# Reading a Nanobody Interface on an HPt Domain, Replacement by Replacement

The target is an HPt domain-containing protein from an unclassified member of the Elusimicrobiota.

Target sequence: MPAYKISIDRDLEDLVPAYLENRRKELPEFFALAGAGNFDQLSKAGHKLAGSGGGYGFDRLSELGRRLEELALAEDRQGLEDCLAALKDYLENLEITYS

Starting nanobody, numbered sequentially along the chain: QVQLQESGGGLVQPGGSLRLSCAASGRASSYYAMGWFRQAPGKGREFVASIARSGDYTDYTDSVKGRFTISRDNAKNTMYLQMNNLKPEDTATYYCARAKDLAIGELESFYAHWGQGTQVTVSS

In silico complex, binder last:
């Protein structure tokens, strides 16, 4: 599995582990919302996710959040499944260095 | 010790404008999401707007959409609320707050650090 290599500002060292744990805890809910067709709540979740990663080295996470929001608004079930799989892959395969 | 200091409040006529500022201390403050809340006399504190670090991801309560714009300048560790077309119902004490997380949020419980507030009064 390819690793996503991320360089993070050392000032965030105490914040990043909890931030990532919260994002990983959200994954089952995102899959459940998609499976239930709750596109309104999923779109809101995508919006919040998109706002959280940028500028810290998690730009891919913000991009995935934006895609999730757009796909939910379009009610694109296949796109949502693909996006959520990509999000899971990203969050599970991070390699972080602090500098 | 994070400190938040609001400024820019005042008395304004309906239809007028004000720009609020929130200066934050602490180097790490530029990484957190921030928000504005307000409290009218006799009411609970309500969400107004929030902004992520990037400035590109914002959220607003419905009653202020199109009239208020939240922004931030991370180099100055300062957040702003541009309030246009002010209405009497916007009268409140406005508080800035720093989130517990990098993500934006609407709930008071999302925020750990609060300013002292600045008064905005909209009256003819």
């Amino acid at each position: 599995m390819p690793a996503y290599k991320i360089s993070i500002d050392r000032d965030l060292e105490d914040l990043v582990p909890a931030y990532l744990e919260n994002r990983r805890k959200e994954l089952p809910e995102f899959f459940a919302l998609a499976g239930a067709g709750n596109f309104d709540q999923l779109s809101k979740a995508g919006h919040k996710l998109a706002g959280s990663g940028g500028g810290y080295g998690f730009d891919r996470l913000s991009e995935l959040g934006r895609r999730l929001e757009e796909l939910a608004l379009a009610e694109d079930r296949q796109g949502l499944e693909d996006c959520l799989a990509a999000l899971k892959d990203y969050l599970e395969n991070l390699e972080i260095t602090y500098s | 010790q994070v400190q938040l200091q609001e400024s820019g409040g005042g008395l304004v006529q309906p239809g007028g404008s004000l720009r609020l500022s929130c200066a934050a201390s602490g180097r790490a403050s530029s990484y957190y999401a921030m928000g504005w809340f307000r409290q009218a006399p006799g009411k609970g504190r309500e969400f107004v707007a929030s902004i992520a670090r990037s400035g590109d991801y914002t959220d607003y309560t419905d009653s202020v959409k199109g009239r208020f714009t939240i922004s931030r300048d991370n180099a100055k560790n300062t957040m702003y609320l541009q309030m246009n077309n002010l209405k009497p119902e916007d009268t409140a004490t406005y508080y800035c707050a720093r989130a517990k997380d990098l993500a934006i949020g609407e709930l008071e419980s999302f925020y750990a650090h609060w300013g002292q507030g600045t008064q905005v009064t909209v009256s003819s």

The structures and binding effects described here are plausible, but all are computed predictions and none has been measured.

## Arginine 53 to tryptophan

Problem: In the starting design, the incumbent for now, Arg53 sits in CDR2. Its side chain hydrogen-bonds to the backbone of the target's Gly55 and rests against the target's Tyr56. What happens when a large, uncharged aromatic takes its place?

Solution: This replacement is predicted to impair binding, so Arg53 stays. The model gives no trustworthy placement for the variant, leaving no new contacts to read. A likely reason is the loss of arginine's charge and hydrogen-bonding capacity, which tryptophan's bulk does not make up for.

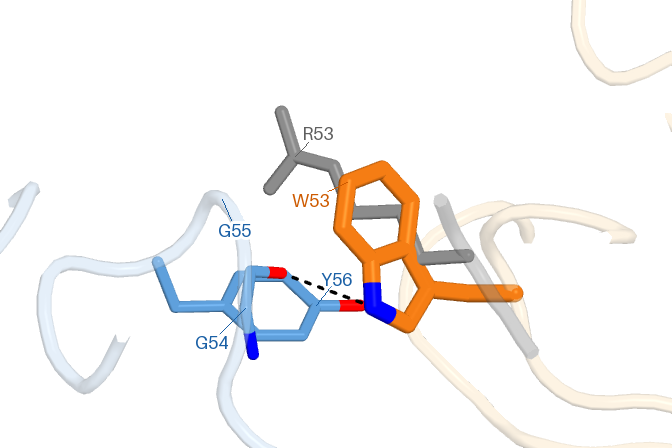
Arginine 53 to tryptophan near the target's Gly54, Gly55 and Tyr56, with the old side chain in gray, the new one in orange and target residues in blue. These views use one predicted model apiece and draw its polar contacts as dashes; a bond that most other predictions lack is treated as absent in the text.

## Threonine 58 to histidine

Problem: Thr58, also in CDR2, uses its backbone to hydrogen-bond to the target's His47. The replacement offers a larger, aromatic side chain. Does it matter, when the contact comes from the backbone?

Solution: Binding is predicted to improve, and histidine 58 is carried forward in a new incumbent. The modelled contacts do not explain why: His58 makes only slight contact with the target's His47.

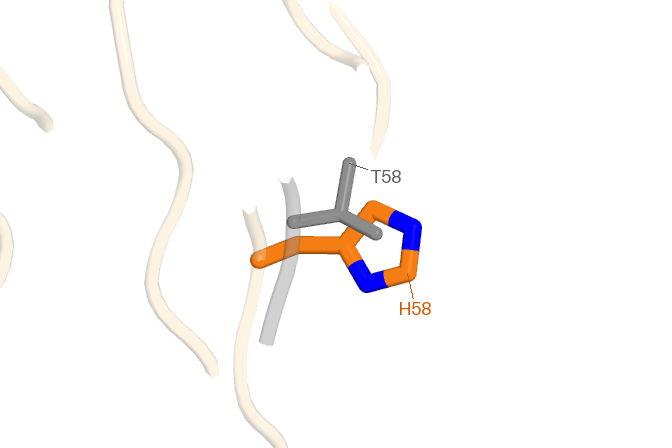
Threonine 58 to histidine, with no target residue close enough to be drawn.

## Aspartate 59 to asparagine, with isoleucine 104 to threonine

Problem: In the incumbent, Asp59 in CDR2 and Ile104 in CDR3 each lightly touch the target's His47 and Lys48. One replacement removes a negative charge; the other swaps a greasy side chain for a smaller, polar one. Can the interface spare both?

Solution: Together they are predicted to impair binding, and neither is kept. Asn59 has no lasting contact with the target, Thr104 only grazes Lys48, and the binder's Leu102 no longer packs against the target's Leu15. Lost charge near a lysine and lost greasy surface could both contribute, but this variant cannot separate them.

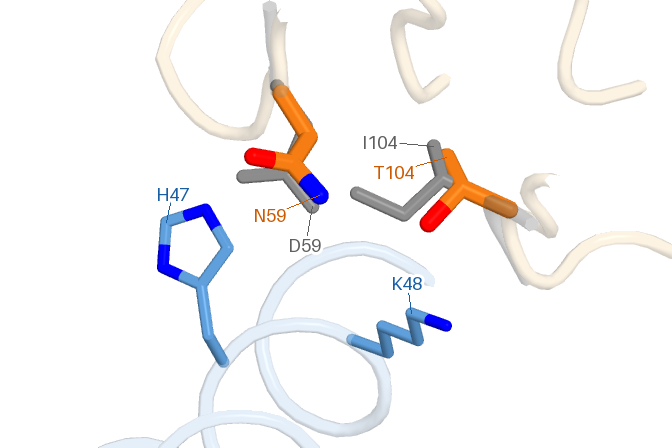
Isoleucine 104 to threonine and aspartate 59 to asparagine, beside the target's His47 and Lys48.

## Aspartate 101 to valine, with leucine 102 to phenylalanine

Problem: These neighbors lie in CDR3. Asp101 forms a salt bridge with the target's Arg23 and a hydrogen bond to its Asn22, while Leu102 packs against the target's Leu15, Tyr19 and Tyr56. The variant trades the acid for a greasy side chain and the leucine for an aromatic one. How does the pair fare?

Solution: The pair is predicted to impair binding strongly, and the incumbent stands. No reliable pose emerges. Valine cannot form a salt bridge with Arg23, which is a probable cause, but phenylalanine arrives at the same time and its share is not yet known.

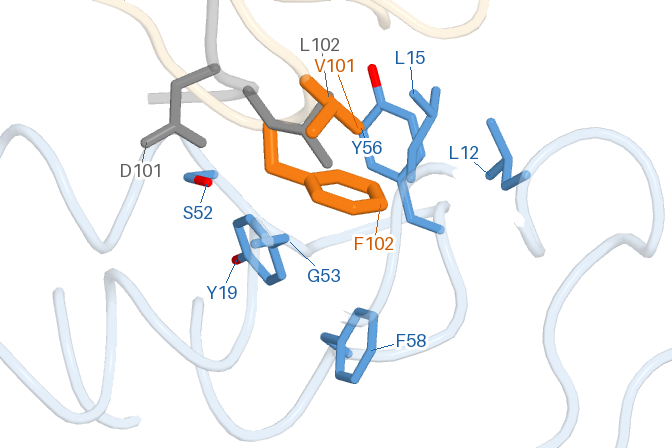
Leucine 102 to phenylalanine and aspartate 101 to valine, near the target's Leu12, Leu15, Tyr19, Ser52, Gly53, Tyr56 and Phe58.

## Tyrosine 32 to glycine, with alanine 52 to serine

Problem: Tyr32 in CDR1 packs against the target's Leu15, and Ala52 in CDR2 packs against the target's Gly51. One replacement removes a whole side chain; the other adds a small hydroxyl. What does the interface make of this?

Solution: A strong loss of binding is predicted, so both original residues remain. The model does not settle on a dependable complex. Glycine has no side chain to cover Leu15, which may be the reason, though the serine's part remains open.

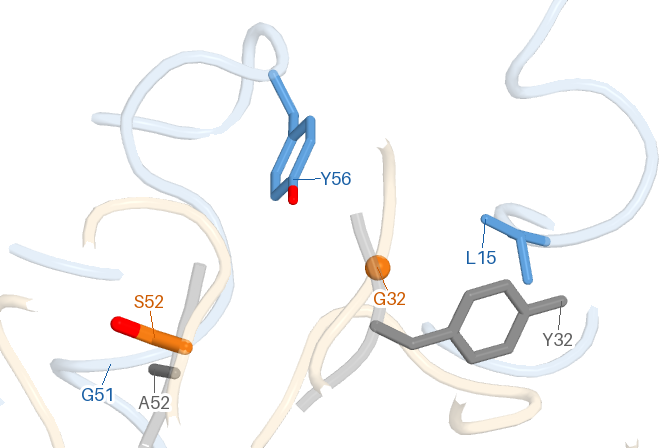
Tyrosine 32 to glycine and alanine 52 to serine, near the target's Leu15, Gly51 and Tyr56.

## Tyrosine 31 to isoleucine

Problem: Tyr31 in CDR1 packs against the target's Leu12 and Tyr56. Isoleucine is also greasy, but it has neither ring nor hydroxyl. Is greasiness enough?

Solution: Apparently not, since the variant is predicted to impair binding strongly and is dropped. Its pose is too uncertain to show what isoleucine touches. The likely loss is the broad aromatic surface facing Leu12 and Tyr56.

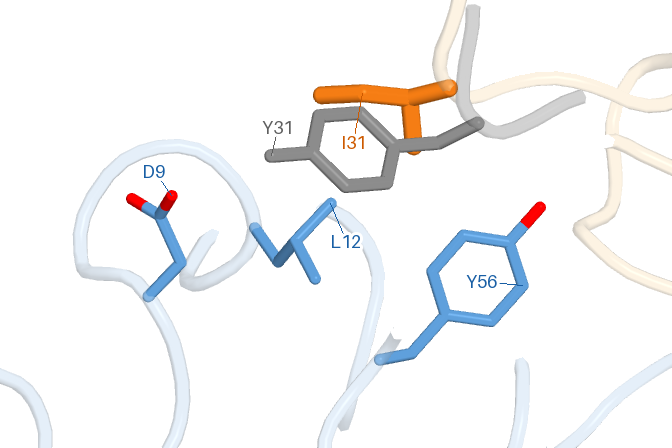
Tyrosine 31 to isoleucine, near the target's Asp9, Leu12 and Tyr56.

## Leucine 102 to phenylalanine

Problem: Here the phenylalanine tried earlier beside valine 101 stands alone. The incumbent's Leu102 packs against the target's Leu15, Tyr19 and Tyr56. What does the larger ring do by itself?

Solution: Binding is predicted to stay about the same, and the incumbent keeps its leucine. Phe102 holds all three contacts and adds the target's Ser52, while the binder's Asp59 gains a hydrogen bond to His47. One greasy side chain seems to stand in for another. The harm in the earlier pair therefore points toward the loss of Asp101, or toward the combination.

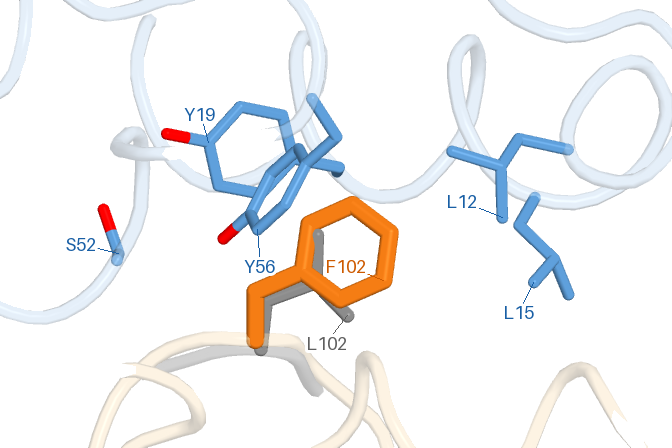
Leucine 102 to phenylalanine, near the target's Leu12, Leu15, Tyr19, Ser52 and Tyr56.

## Tyrosine 32 to glycine

Problem: The glycine also returns alone, with Ala52 left in place. Tyr32 still packs against the target's Leu15. Is removing this one side chain tolerable?

Solution: The model predicts that glycine alone impairs binding strongly, and Tyr32 is retained. Again there is no pose to rely on. Losing the side chain that covers Leu15 is the probable cause, and it is enough to account for the earlier pair's failure without blaming serine 52.

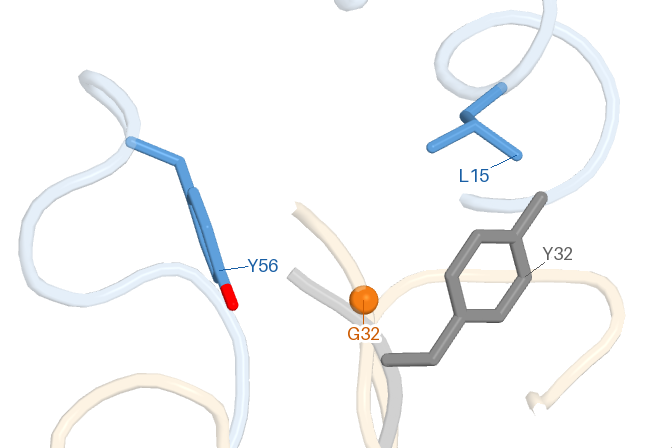
Tyrosine 32 to glycine, near the target's Leu15 and Tyr56.

## Leucine 102 to tyrosine

Problem: Leu102 still packs against the target's Leu15, Tyr19 and Tyr56. Tyrosine resembles phenylalanine with a hydroxyl added. Does that small difference count?

Solution: It seems to count heavily: the variant is predicted to impair binding strongly, and leucine stays. With no dependable pose, the contacts cannot say why. Because phenylalanine is tolerated, the suspect is a hydroxyl carried on so large a side chain.

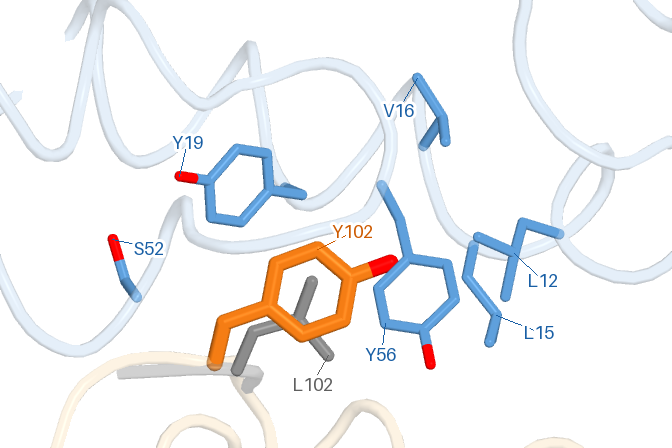
Leucine 102 to tyrosine, near the target's Leu12, Leu15, Val16, Tyr19, Ser52 and Tyr56.

## Tyrosine 57 to glutamine

Problem: Tyr57 in CDR2 packs against the target's Ala50 and Gly51, two small residues. Glutamine is polar and flexible, with no ring. Can it do the same job?

Solution: Binding is predicted to be strongly impaired, so the incumbent keeps Tyr57. The model offers no confident view of the new side chain. Glutamine probably cannot replace the flat aromatic surface that rests on Ala50 and Gly51.

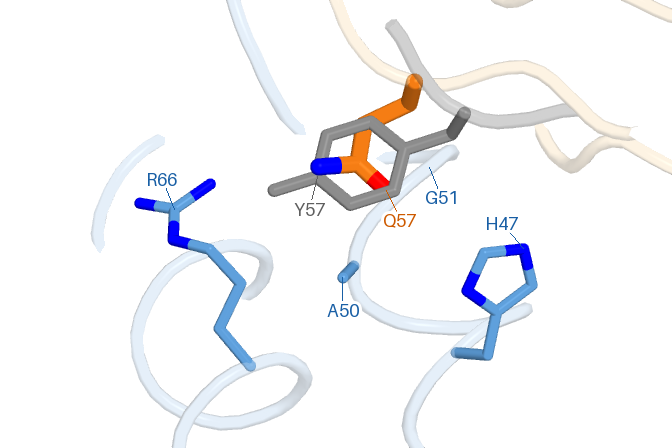
Tyrosine 57 to glutamine, near the target's His47, Ala50, Gly51 and Arg66.

## Tyrosine 31 to arginine

Problem: Tyr31 packs against the target's Leu12 and Tyr56, and acidic residues lie nearby. Arginine brings a positive charge. Could new charge pairing repay the loss of the ring?

Solution: This variant is predicted to impair binding, and tyrosine stays. Yet Arg31 is busy: it forms a salt bridge with the target's Asp14, hydrogen-bonds to the backbone of Asp11, and packs against Asp11, Leu12 and Leu15. The binder also shifts, so that Arg53 gains contact with Leu12 and Ile104 with Gly51, while Ala52 loses Gly51. The new charge pairing seems not to repay the lost aromatic contact with Tyr56.

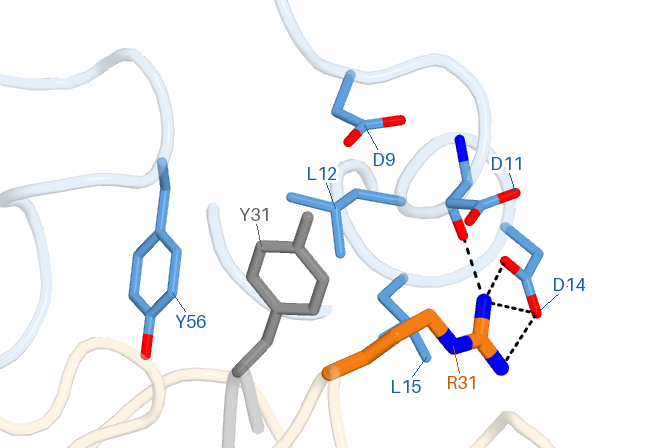
Tyrosine 31 to arginine, near the target's Asp9, Asp11, Leu12, Asp14, Leu15 and Tyr56.

## Leucine 102 to serine

Problem: Leu102 makes greasy contact with the target's Leu15, Tyr19 and Tyr56. Serine is much smaller and polar, so it must give up some of that surface. What might it offer in return?

Solution: Binding is predicted to improve strongly, and serine 102 joins histidine 58 in the new incumbent. Ser102 hydrogen-bonds to the backbone of the target's Ser52 and to Tyr56, packing against both residues. Its neighbor Asp101 now also packs against Tyr19. A small side chain with a hydroxyl appears to suit this spot better than greasy bulk.

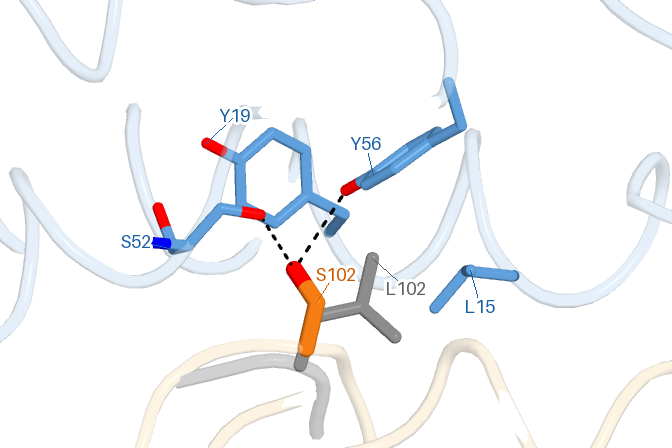
Leucine 102 to serine, near the target's Leu15, Tyr19, Ser52 and Tyr56.

## Alanine 28 to threonine, with glycine 55 to glutamate

Problem: In CDR1, Ala28 only grazes the target's Asp11 and Leu12. In CDR2, the binder's own Gly55 has no lasting contact with the target. The replacements add a slightly larger side chain at one site and a negative charge at the other. Does either addition find a use?

Solution: The pair is predicted to improve binding, and both replacements are carried forward. Thr28 now packs against Asp11 and Leu12, whereas Glu55 still has no lasting contact. Threonine's extra size is the more visible explanation, but the two are never separated, so glutamate's share is unknown.

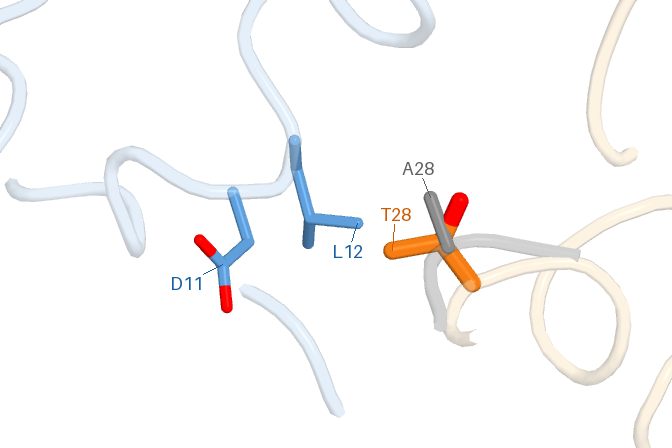
Alanine 28 to threonine, near the target's Asp11 and Leu12.

## Serine 102 to asparagine

Problem: Ser102 in the incumbent hydrogen-bonds to the target's Tyr56 and to the backbone of its Ser52. Asparagine is also polar, but larger. Is polarity all this position needs?

Solution: The replacement is predicted to impair binding, and serine remains. Asn102 hydrogen-bonds to the backbones of the target's Gly51 and Ser52 and still packs against Ser52 and Tyr56, but its hydrogen bond to Tyr56 is gone. Elsewhere, Tyr31 gains a backbone hydrogen bond to Tyr56, Thr28 loses its packing on Asp11 and Leu12, and Ala52 loses Gly51. Asparagine's larger size may disturb a fit that serine allows.

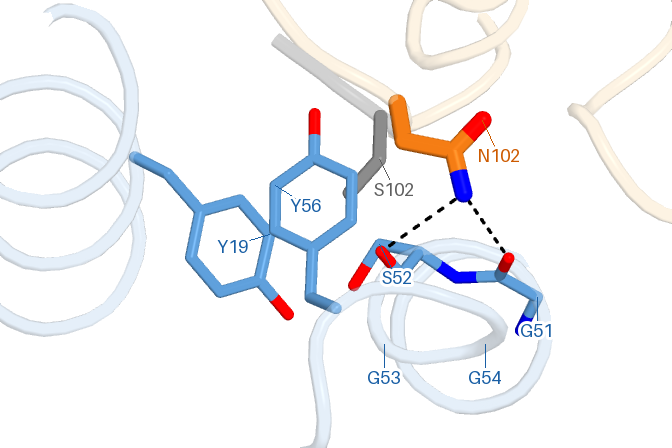
Serine 102 to asparagine, near the target's Tyr19, Gly51, Ser52, Gly53, Gly54 and Tyr56.

## Leucine 107 to aspartate

Problem: Leu107 belongs to CDR3 but has no lasting contact with the target. Does exchanging a greasy residue for an acidic one matter here?

Solution: Predicted binding is essentially unchanged, and the incumbent keeps leucine. Asp107 has no lasting contact either, which fits a position outside the working interface.

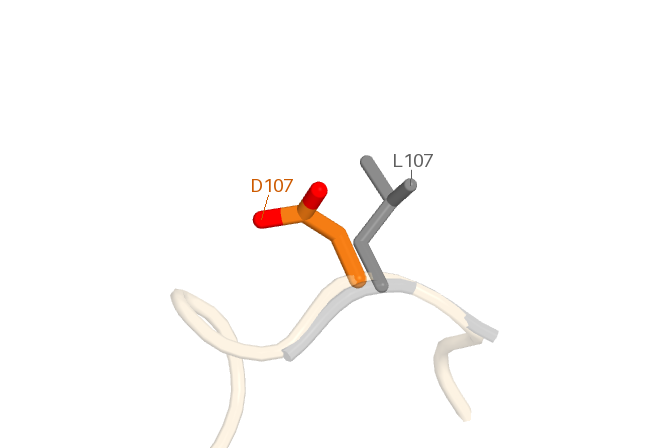
Leucine 107 to aspartate, with no target residue close enough to be drawn.

## Arginine 27 to tyrosine

Problem: Arg27 in CDR1 forms a salt bridge with the target's Asp11. Tyrosine has no positive charge but offers a ring and a hydroxyl. Can it hold this edge of the interface?

Solution: The variant is predicted to impair binding, so arginine is kept. Tyr27 only grazes Asp11, and neighboring Thr28 loses its packing on Asp11 and Leu12. Tyr31 does gain a hydrogen bond to the backbone of the target's Gly55. The weakened contact around Asp11 is a reasonable explanation.

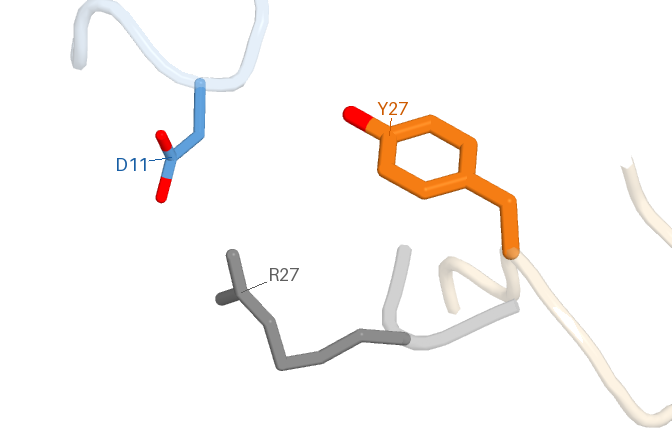
Arginine 27 to tyrosine near the target's Asp11, with the old binder laid onto the new pose.

## Tyrosine 31 to valine, with tyrosine 57 to histidine

Problem: Tyr31 packs against the target's Leu12 and Tyr56, and Tyr57 against its His47, Ala50 and Gly51. Valine is small and greasy; histidine keeps a ring, but a smaller one. How do these two substitutes perform together?

Solution: They are predicted to impair binding strongly, and both tyrosines stay. No reliable pose is available. Less aromatic surface at two contact sites is the likely problem, but the variant does not show how much each replacement contributes.

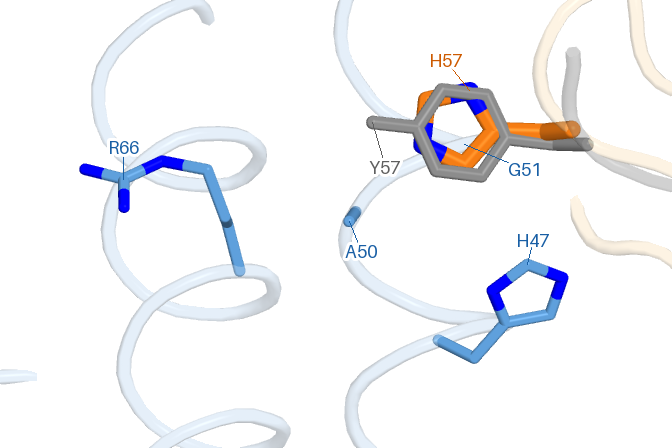
Tyrosine 57 to histidine, near the target's His47, Ala50, Gly51 and Arg66.

## Arginine 27 to phenylalanine

Problem: Arg27 and its salt bridge to the target's Asp11 are tested again, now with a ring that lacks tyrosine's hydroxyl. Is the charge indispensable?

Solution: Binding is predicted to hold about level, so the incumbent is not replaced. Phe27 packs against Asp11. Keeping firm contact there may matter more than the salt bridge itself, which would also fit the poorer result with tyrosine.

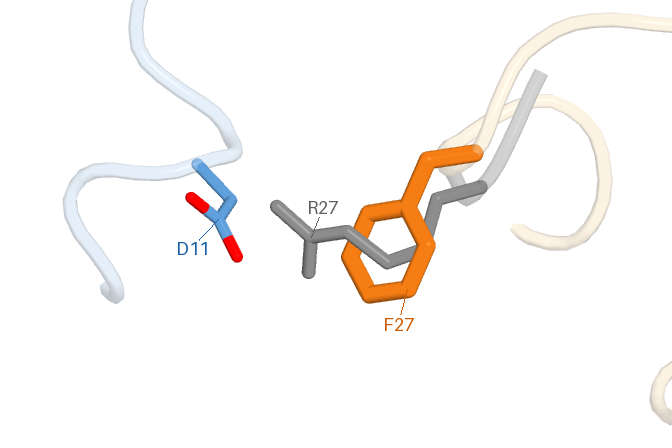
Arginine 27 to phenylalanine, near the target's Asp11.

## The final design

The overall best is the incumbent carrying threonine 28, histidine 58, glutamate 55 and serine 102. It is predicted to bind far better than the starting design.

Final nanobody: QVQLQESGGGLVQPGGSLRLSCAASGRTSSYYAMGWFRQAPGKGREFVASIARSEDYHDYTDSVKGRFTISRDNAKNTMYLQMNNLKPEDTATYYCARAKDSAIGELESFYAHWGQGTQVTVSS

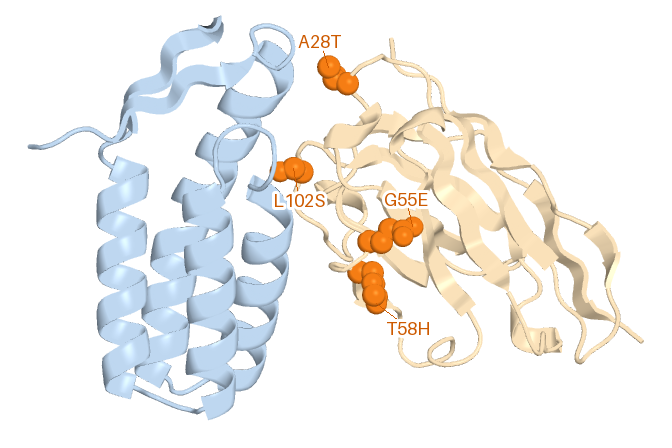
The whole final complex, with the target in pale blue, the binder in pale orange and the side chains that differ from the start as orange spheres.

## What this target wants from a binder

The predictions favor an aromatic core of three tyrosines. Tyr31 covers the target's Leu12 and Tyr56, and neither isoleucine nor arginine replaces it. Tyr32 covers Leu15, where glycine fails. Tyr57 rests on His47, Ala50 and Gly51, where glutamine fails.

Position 102 favors a small side chain with a hydroxyl, placed to hydrogen-bond with Ser52 and Tyr56. Leucine and phenylalanine are about equal to each other but fall short of serine; asparagine is also worse than serine, and tyrosine is worse than leucine. Next door, an acid at 101 suits Arg23 and Asn22, though its removal is tested only alongside another change.

Arginine is favored over tryptophan at 53. At 27, arginine and phenylalanine serve about equally well, while tyrosine does not. Histidine at 58 helps for reasons the contacts leave unclear. Threonine 28 plausibly helps by packing on Asp11 and Leu12, but it is tested only with glutamate 55. Aspartate 59 and isoleucine 104 are best kept together until tested apart, while position 107 appears free to vary.

What to avoid, then, is stripping aromatic surface from the three tyrosines, or assuming that more contacts, more bulk or more polarity will help by themselves.